# Fitting an antibody to a helical patch of a PIN domain

The surface this antibody covers is mostly helical, with hydrophobic side chains alongside aspartates and a histidine. It belongs to a PIN domain-containing protein from Actinomycetota.

Target sequence: MIYVDGTALCRFLPGVRYFDEFNDFAVPRIHELATTQLGFTELRQAAELYPRDQKAAAFDVVEMVRGAIPVIRFSEHNVSVSTHAVAVLKPFAALHLGAAVAHSQIHAILTYDAELARAAELYELQVLSPGLAPGWHNVTGA

Starting antibody Fv: VH: QVQLVQSGAEVKKPGSSVKVSCKASGGSFNGLAIHWVRQAPGQGLEWIGRIYPLLVYKNYNQKFKGRATITADKSTSTAYMELSSLRSEDTAVYYCARQPFKRYSPMDYWGQGTLVTVSS VL: QIQLTQSPSSLSASVGDRVTITCSASSSISFIYWYQQKPGKAPKAWIYYTSNLQSGVPSRFSGSGSGTDYTLTISSLQPEDFATYYCQQESGSTVTFGGGTKVEIK

Co-folded model of the target and the binder:
């Protein structure tokens, strides 16, 4: 399976940078994706920022994605991994990392967060960021 | 009750274009992919492409890229497929089919098909 | 692009026979769909996710397989089962159908 964080989930919303590259990768692989309630909360928050006349369509996307992608529940084990997260991860990134690392079926992470991407590589997860060059997370303030 | 109703049969000359419509009713148009699949007489199924109207996102079979254009109008719950530079080999029944945006969902409802005949 | 090869392309069988149809992928895939099509009609979704029957599909139908090799089996063929069966996969950005297997009455 591929873990998807909030930064990647937001690419299901129209008008977000790398929308086409992300959906070309993710839509055919919808059966391989997993996230957490944190990821869905971040997606919902992104939809809330849309203009009033576009907000209903953005929320339709949120509900469509929620129906398609399963949720990994937070546990004492995966939260414990989060609290031992390497480097200077912010709390939400650490929770994403813990959920992905602690799950035996997850081999990759789909993200546009450079700090999360670097940390994920240290835990032997493949980093996927459609539209960005290989190693992007190791160069520019990444 | 879910239905996909397609436009009627067409007879076209080589080099022209055809635009087939597919109107969805009895269910949500949102949250669907609409696929286009053709079947030449006595032949199998051939995928042309798909559109996700809510995402305004589409893919094509490479064979049809440059000739096929798939569009959708959310306000009328209608998808369209236009095929240009028609040849006799394009004579087929053209189907639309819906696929819910869910894990492991098949193309669960199909239109009745539209016969397109290309002849000189 | 992944190619699907169905075997046989056609078969003749009697009511009550056990029928097995195969679908082979050119490279490994995770699962497959099956569709039934009768002459002059649109295809119908029949089996999804390799082995799950669509609503209304009789229990005499089953699907199995993994990797490159998948099968559809009819345990005891009935008159209404004479049709063409197509396998379908979706991997990467493309969708591919098998060539079809026509099941005819003997």
């Amino acid at each position: 399976m591929i873990y998807v964080d909030g930064t990647a989930l937001c690419r299901f919303l129209p008008g977000v940078r790398y929308f086409d590259e992300f959906n070309d990768f993710a839509v055919p692989r919808i059966h391989e994706l997993a996230t957490t309630q944190l990821g869905f909360t971040e997606l919902r928050q992104a939809a809330e920022l849309y203009p009033r006349d576009q907000k209903a369509a953005a929320f339709d996307v949120v509900e469509m994605v929620r129906g398609a992608i399963p949720v990994i529940r937070f546990s004492e084990h995966n939260v414990s991994v989060s609290t031992h997260a390497v480097a200077v991860l912010k709390p939400f990134a650490a929770l994403h990392l813990g959920a992905a690392v602690a799950h035996s079926q997850i081999h990759a992470i789909l993200t546009y967060d450079a700090e999360l991407a670097r940390a994920a590589e240290l835990y032997e997860l493949q980093v996927l960021s459609p539209g960005l060059a290989p190693g992007w997370h190791n160069v520019t303030g990444a | 009750q879910v239905q996909l109703v397609q436009s009627g049969a067409e007879v076209k000359k080589p080099g022209s274009s055809v635009k087939v419509s597919c109107k969805a009713s009895g269910g949500s148009f949102n949250g669907l992919a609409i696929h286009w699949v053709r079947q030449a007489p006595g032949q199998g199924l051939e995928w042309i492409g798909r559109i996700y109207p809510l995402l305004v996102y589409k893919n094509y079979n490479q064979k049809f890229k440059g000739r096929a254009t798939i569009t959708a109008d959310k306000s009328t719950s209608t998808a369209y497929m236009e095929l240009s530079s028609l040849r006799s080999e394009d004579t087929a029944v053209y189907y639309c089919a819906r696929q819910p945006f869910k894990r492991y969902s098949p193309m669960d409802y199909w239109g009745q098909g539209t016969l397109v005949t290309v002849s000189s | 692009q992944i190619q699907l090869t169905q075997s046989p392309s056609s078969l003749s069988a009697s009511v009550g026979d056990r029928v097995t149809i195969t679908c082979s992928a050119s490279s490994s895939i995770s699962f497959i769909y099956w569709y039934q099509q009768k002459p002059g009609k649109a295809p119908k979704a029949w089996i999804y996710y390799t082995s799950n029957l669509q609503s209304g599909v009789p229990s005499r139908f089953s699907g199995s397989g993994s990797g490159t090799d998948y099968t559809l089996t009819i345990s005891s063929l009935q008159p209404e089962d004479f049709a063409t069966y197509y396998c379908q996969q979706e991997s990467g950005s493309t969708v591919t159908f098998g060539g079809g297997t026509k099941v005819e009455i003997k």

Every structure and outcome here is a computed prediction, untested by experiment. Antibody residues are marked heavy or light and numbered sequentially along each chain. Each mutant is compared with its parent, the best design so far.

## Heavy p.Gly31Gln, p.Arg50Tyr, p.Phe101Ser and p.Arg103Gly

Problem: Is predicted binding preserved, improved or reduced following these mutations?

Solution: Greatly reduced, so the parent stays. Heavy Phe101 had nestled among target Phe12, Val27, Ile30, Met64, Val65 and Ala68, and heavy Arg103 had hydrogen-bonded to the target His31 backbone. Heavy Gly31 and Arg50 only grazed the target. The mutant cannot be placed reliably. Losing the phenyl ring plausibly hurts, but no mutation is isolated.

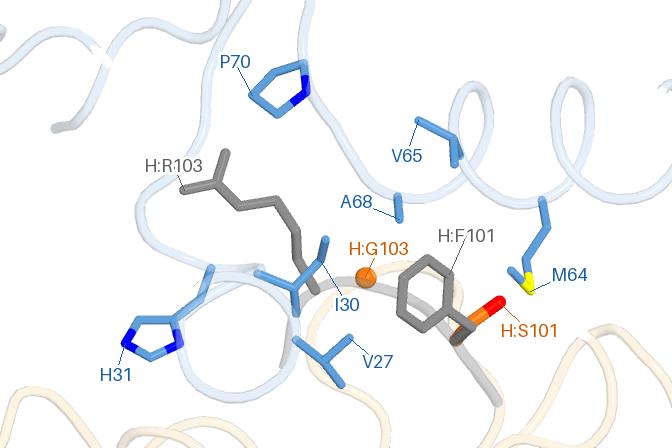
Heavy p.Phe101Ser and p.Arg103Gly overlaid on the parent's pose, with old side chains gray, new ones orange, and target residues, including His31 and Met64, blue. Throughout, dashed lines are the polar contacts of just the one model drawn; the discussion ignores those that don't recur across predictions.

## Heavy p.Phe29Ile and p.Arg103Pro

Problem: Which predicted bin fits this mutant: stronger binder, weaker binder or no change?

Solution: Much stronger binder, and both mutations carry forward. Heavy Pro103 still meets target His31 and Ala68, though not Pro70. Heavy positions 103 and 104 lose their hydrogen bonds to the target His31 backbone, while heavy Lys102 gains one to the target Gly67 backbone. Proline may stiffen the loop helpfully. Heavy position 29 makes no lasting contact before or after, but could contribute indirectly.

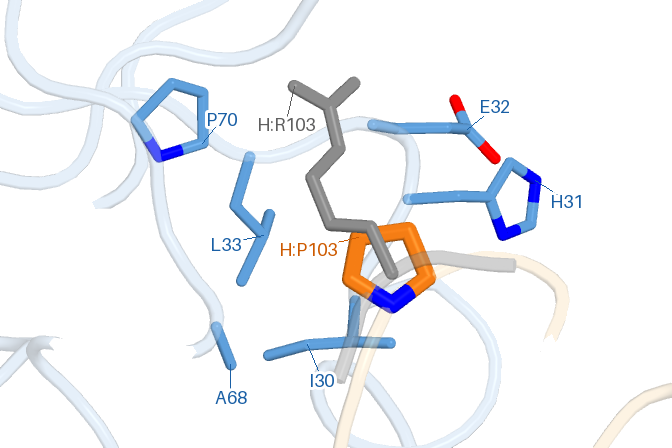
Heavy p.Arg103Pro with target His31, Ala68 and Pro70.

## Heavy p.Tyr52Val and p.Tyr104Phe

Problem: What is this pair's predicted effect on binding?

Solution: Neutral, and the parent stays. Heavy Tyr52 rested against target Val27, whereas valine only brushes target Val27 and Met64. Heavy Phe104 keeps tyrosine's contact with target His31, suggesting that the hydroxyl is dispensable.

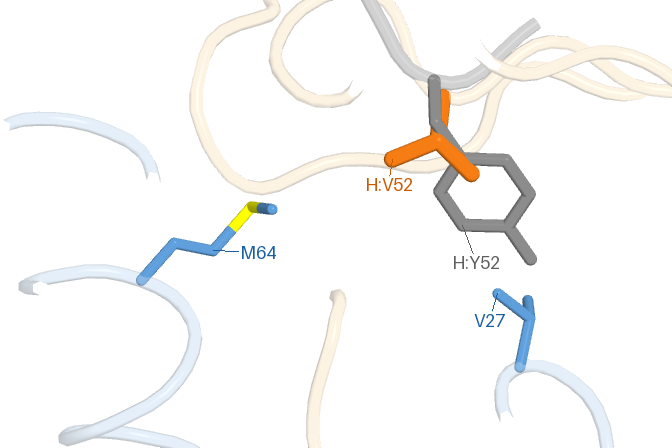
Heavy p.Tyr52Val with target Val27 and Met64.

## Light p.Glu90Asn

Problem: Is this mutant predicted to bind less well than the parent?

Solution: No, better, and it becomes the parent. The shorter, neutral asparagine skims target Pro28 just as glutamate did, so the contacts leave the gain unexplained.

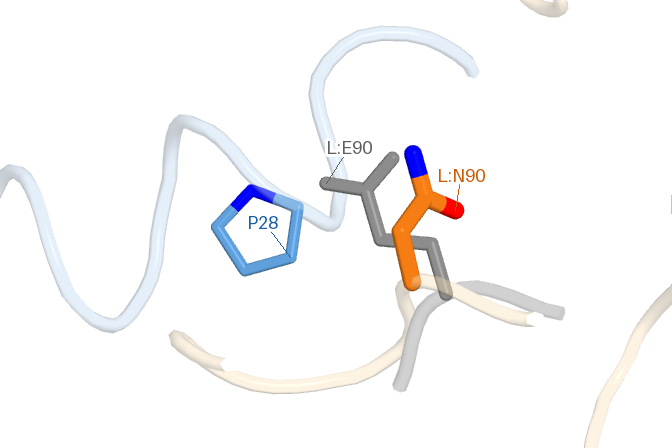
Light p.Glu90Asn with target Pro28.

## Heavy p.Pro103Val

Problem: Does valine here make the modelled antibody stickier?

Solution: No, far less sticky. Heavy Pro103 lay against target His31 and Ala68, and with valine no dependable complex emerges. The two are similar in size, so proline's backbone constraint probably matters. Proline stays.

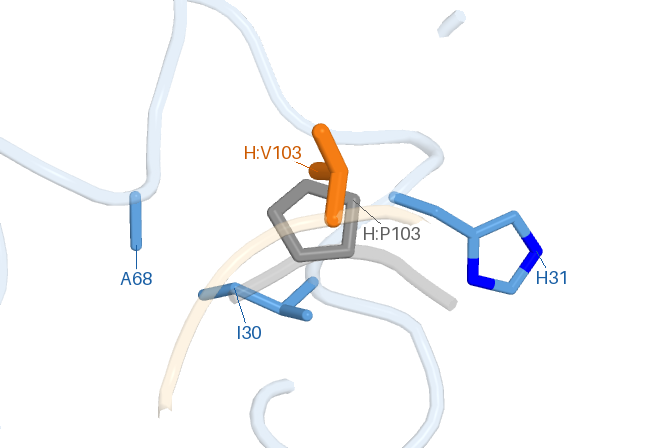
Heavy p.Pro103Val with target Ile30, His31 and Ala68.

## Heavy p.Leu54Ile, p.Asn59Ser and p.Tyr104Val; light p.Ser91Asn

Problem: Does this combination favor or disfavor predicted binding?

Solution: It strongly disfavors binding and is dropped. Heavy Ile54 still meets target Asp60, Val61 and Met64, and heavy Val104 still meets target His31. Light Asn91 grazes target Arg29 as well as Pro28. Heavy position 59 loses its faint touch on target Asp24, and heavy Leu55 leaves target Phe12. These modest shifts do not identify the cause.

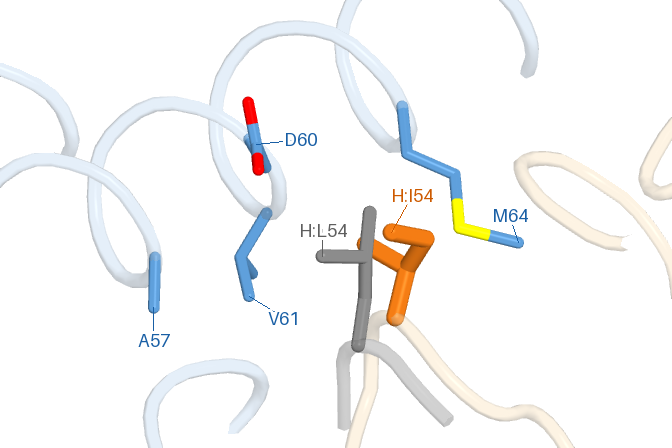
Heavy p.Leu54Ile with target Asp60, Val61 and Met64.

## Heavy p.Tyr52Trp, p.Leu54Asp, p.Leu55Phe and p.Lys102Phe

Problem: Do these mutations preserve, improve or reduce computed binding?

Solution: They reduce it sharply, and none is kept. Both heavy leucines had covered target Val61 and Met64, and heavy Lys102 had bonded to the target Gly67 backbone. The mutant's placement is uncertain. Repulsion between heavy Asp54 and target Asp60 is one possible cause among several.

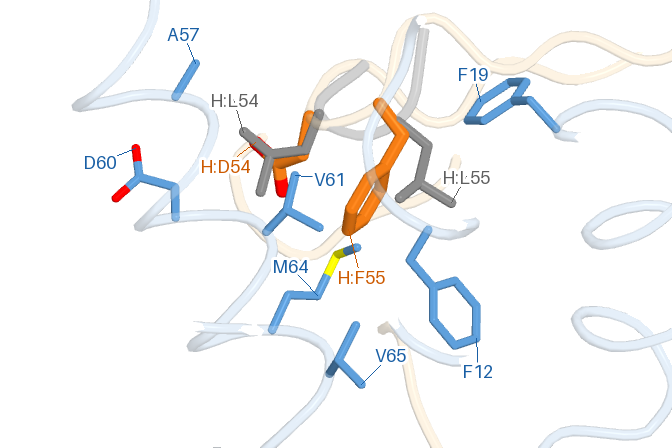
Heavy p.Leu55Phe and p.Leu54Asp overlaid on the parent's pose, with target Phe12, Asp60, Val61 and Met64.

## Heavy p.Asn30Leu, p.Leu54Val, p.Tyr57His and p.Tyr104Glu

Problem: Is the expected result a stronger binder, a weaker binder or no change?

Solution: A much weaker binder, so the parent stays. Heavy Asn30 was peripheral, but heavy Leu54 lay on the helix bearing target Met64, heavy Tyr57 hydrogen-bonded to target Asp24, and heavy Tyr104 met target His31. With three contact regions altered and no trustworthy structure, blame cannot be assigned.

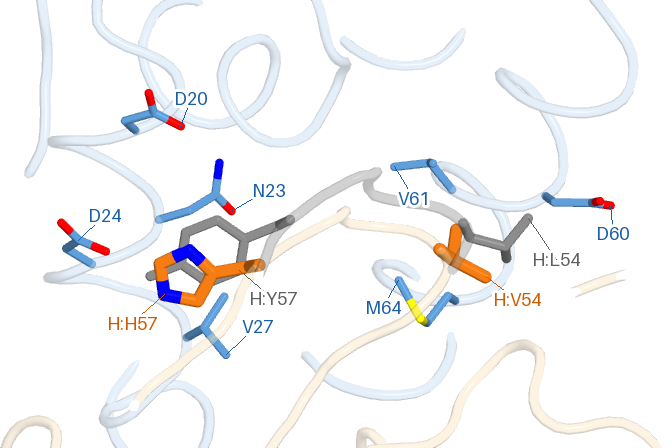
Heavy p.Tyr57His and p.Leu54Val with target Asn23, Asp24, Val61 and Met64.

## Heavy p.Phe101Trp

Problem: How does tryptophan affect modelled binding?

Solution: Negatively, by a wide margin. Heavy Phe101, which stays, sits among target Val27, Ile30, Met64 and Ala68. The mutant finds no convincing fit, perhaps because the double ring is too large.

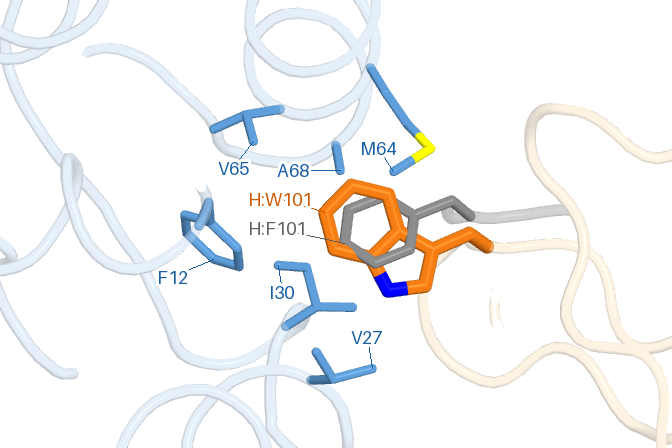
Heavy p.Phe101Trp with target Val27, Ile30, Met64 and Ala68.

## Heavy p.Leu55Phe

Problem: Is this mutant expected to bind less well than the parent?

Solution: Yes, far less well, so leucine stays. Heavy Leu55 fits against target Phe12, Val61 and Met64, while the mutant's position is unresolved. Both side chains are hydrophobic, which points to size or shape.

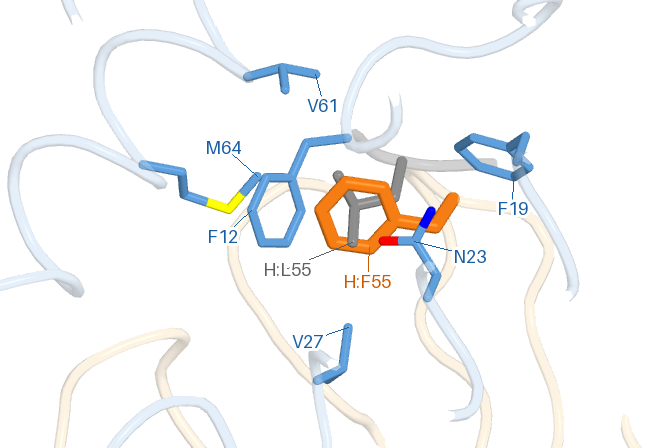
Heavy p.Leu55Phe with target Phe12, Val61 and Met64.

## Heavy p.Phe101Tyr

Problem: Is tyrosine predicted to make the antibody stickier?

Solution: No, much less sticky, and it is discarded. The phenyl ring's contacts around target Ile30 and Met64 give way to an unreliable placement. Tyrosine adds only a hydroxyl, so this hydrophobic site probably lacks room or a hydrogen-bond partner for it.

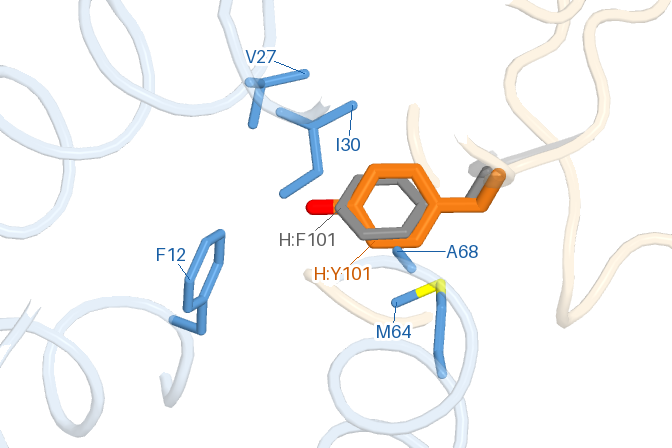
Heavy p.Phe101Tyr with target Phe12, Ile30 and Met64.

## Light p.Ser91Arg

Problem: Does arginine here favor or disfavor computed binding?

Solution: It heavily disfavors binding, so serine stays. Light Ser91 just reached target Pro28. Arginine brings a positive charge toward target Arg29, making repulsion a likely explanation.

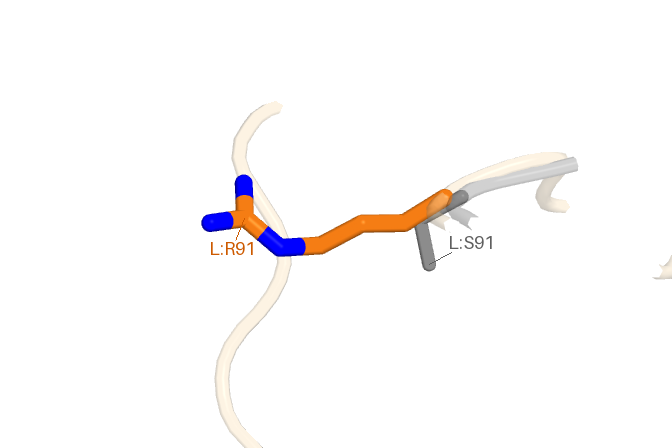
Light p.Ser91Arg, with no target residue near enough to be drawn.

## Heavy p.Tyr52Trp and p.Tyr57His

Problem: Is modelled binding preserved, improved or reduced by this pair?

Solution: Preserved, and the parent stays. Heavy Trp52 maintains contact with target Val27. Heavy His57 loses target Phe19, Val27 and the bond to the Asp24 backbone, but gains Asp20 and keeps Asn23 and the Asp24 side-chain bond. A new hydrogen bond from heavy Asn59 to target Asp24 may compensate.

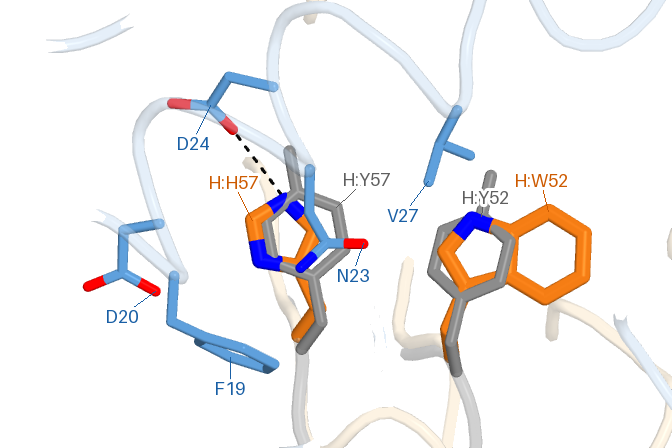
Heavy p.Tyr57His and p.Tyr52Trp with target Asp20, Asn23, Asp24 and Val27.

## Heavy p.Leu54Trp and p.Asn59Lys

Problem: Does prediction sort this mutant as stronger, weaker or unchanged?

Solution: Far weaker, and neither mutation is kept. Heavy Lys59 turns a glancing contact with target Asp24 into a salt bridge. Heavy Trp54 retains target Val61 and Met64 but loses Asp60. Its bulk may outweigh the bridge, though either mutation could be responsible.

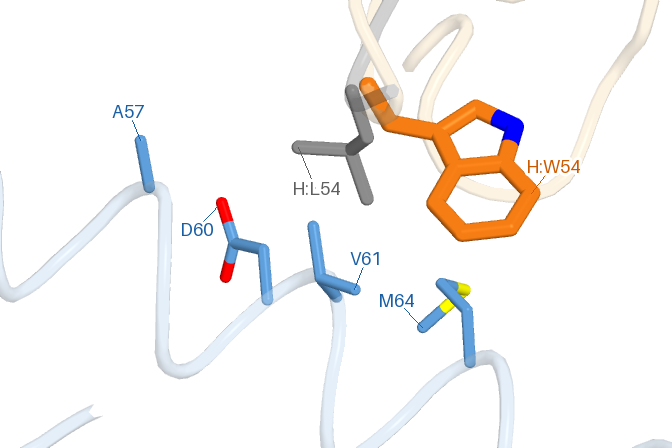
Heavy p.Leu54Trp with target Asp60, Val61 and Met64.

## Heavy p.Leu54Arg

Problem: What verdict describes arginine's expected effect on binding?

Solution: Negative, and strongly so. Although target Asp60 offers an opposite charge, no reliable arrangement results. Heavy Leu54, which stays, also covers target Val61 and Met64, a surface that seems to prefer its nonpolar shape.

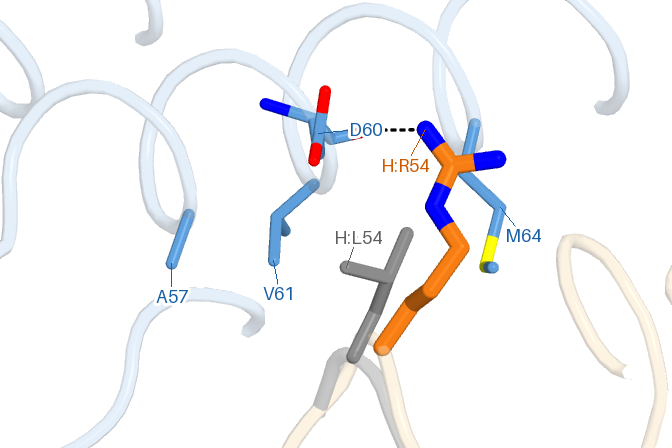
Heavy p.Leu54Arg with target Ala57, Asp60, Val61 and Met64.

## Heavy p.Tyr52Trp and p.Val56Leu; light p.Asn90Asp and p.Gly92Tyr

Problem: Is this mutant computed to bind less well than the parent?

Solution: No, better, and all four mutations carry forward. Heavy Leu56 settles against target Pro14, whereas valine only brushed target Phe19. Heavy Trp52 keeps target Val27. Light Asp90 and Tyr92 still skim target Pro28, with the tyrosine also grazing target Arg29.

Elsewhere, target Asp24 gains a hydrogen bond from heavy Asn59 and contact with light Ser93, and heavy Pro103 reaches target Ile30. Heavy Phe101 loses target Val27, and heavy Lys102 loses its bond to target Gly67. Broader coverage may help, but no single mutation can take credit.

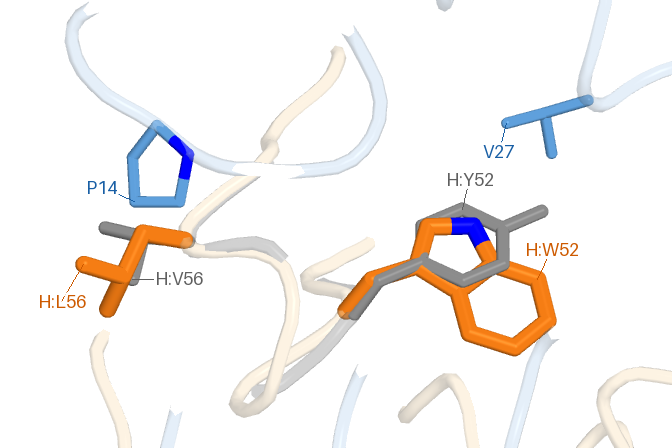
Heavy p.Tyr52Trp and p.Val56Leu with target Pro14 and Val27.

## What this target wants from a binder

This last mutant is the best overall, predicted to bind far better than the start. It carries heavy p.Phe29Ile, p.Tyr52Trp, p.Val56Leu and p.Arg103Pro, with light p.Glu90Asp and p.Gly92Tyr.

Final sequence: VH: QVQLVQSGAEVKKPGSSVKVSCKASGGSINGLAIHWVRQAPGQGLEWIGRIWPLLLYKNYNQKFKGRATITADKSTSTAYMELSSLRSEDTAVYYCARQPFKPYSPMDYWGQGTLVTVSS VL: QIQLTQSPSSLSASVGDRVTITCSASSSISFIYWYQQKPGKAPKAWIYYTSNLQSGVPSRFSGSGSGTDYTLTISSLQPEDFATYYCQQDSYSTVTFGGGTKVEIK

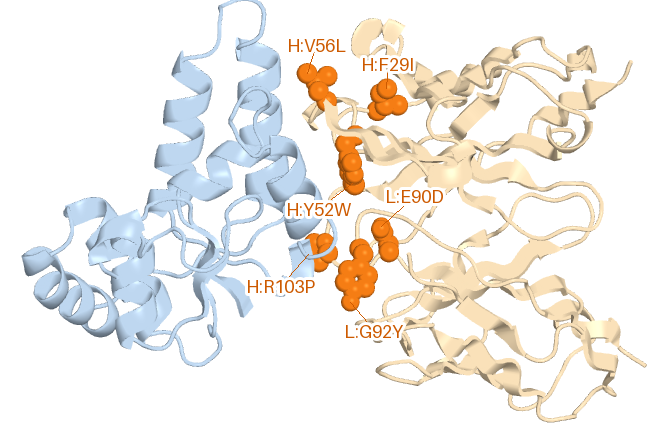
The final complex, with the target pale blue, the antibody pale orange and side chains that differ from the start as orange spheres.

The predictions favor a closely fitted hydrophobic core around target Met64, made of heavy Leu54, Leu55 and Phe101. They also favor proline at heavy 103, beside target His31, and hydrogen-bond donors at heavy 57 and 59 for target Asp24. Heavy 104 appears to accept tyrosine or phenylalanine, and heavy 52 tolerates varied sizes. Light 90 may prefer a side chain shorter than glutamate, whether neutral or acidic.

They argue against enlarging heavy Phe101 or Leu55, replacing heavy Pro103, putting charge at heavy 54, or placing arginine at light 91 near target Arg29. Every mutant that replaces heavy Leu54 fares far worse, although only arginine is tested alone. The favored approach is to preserve the core and explore its edges.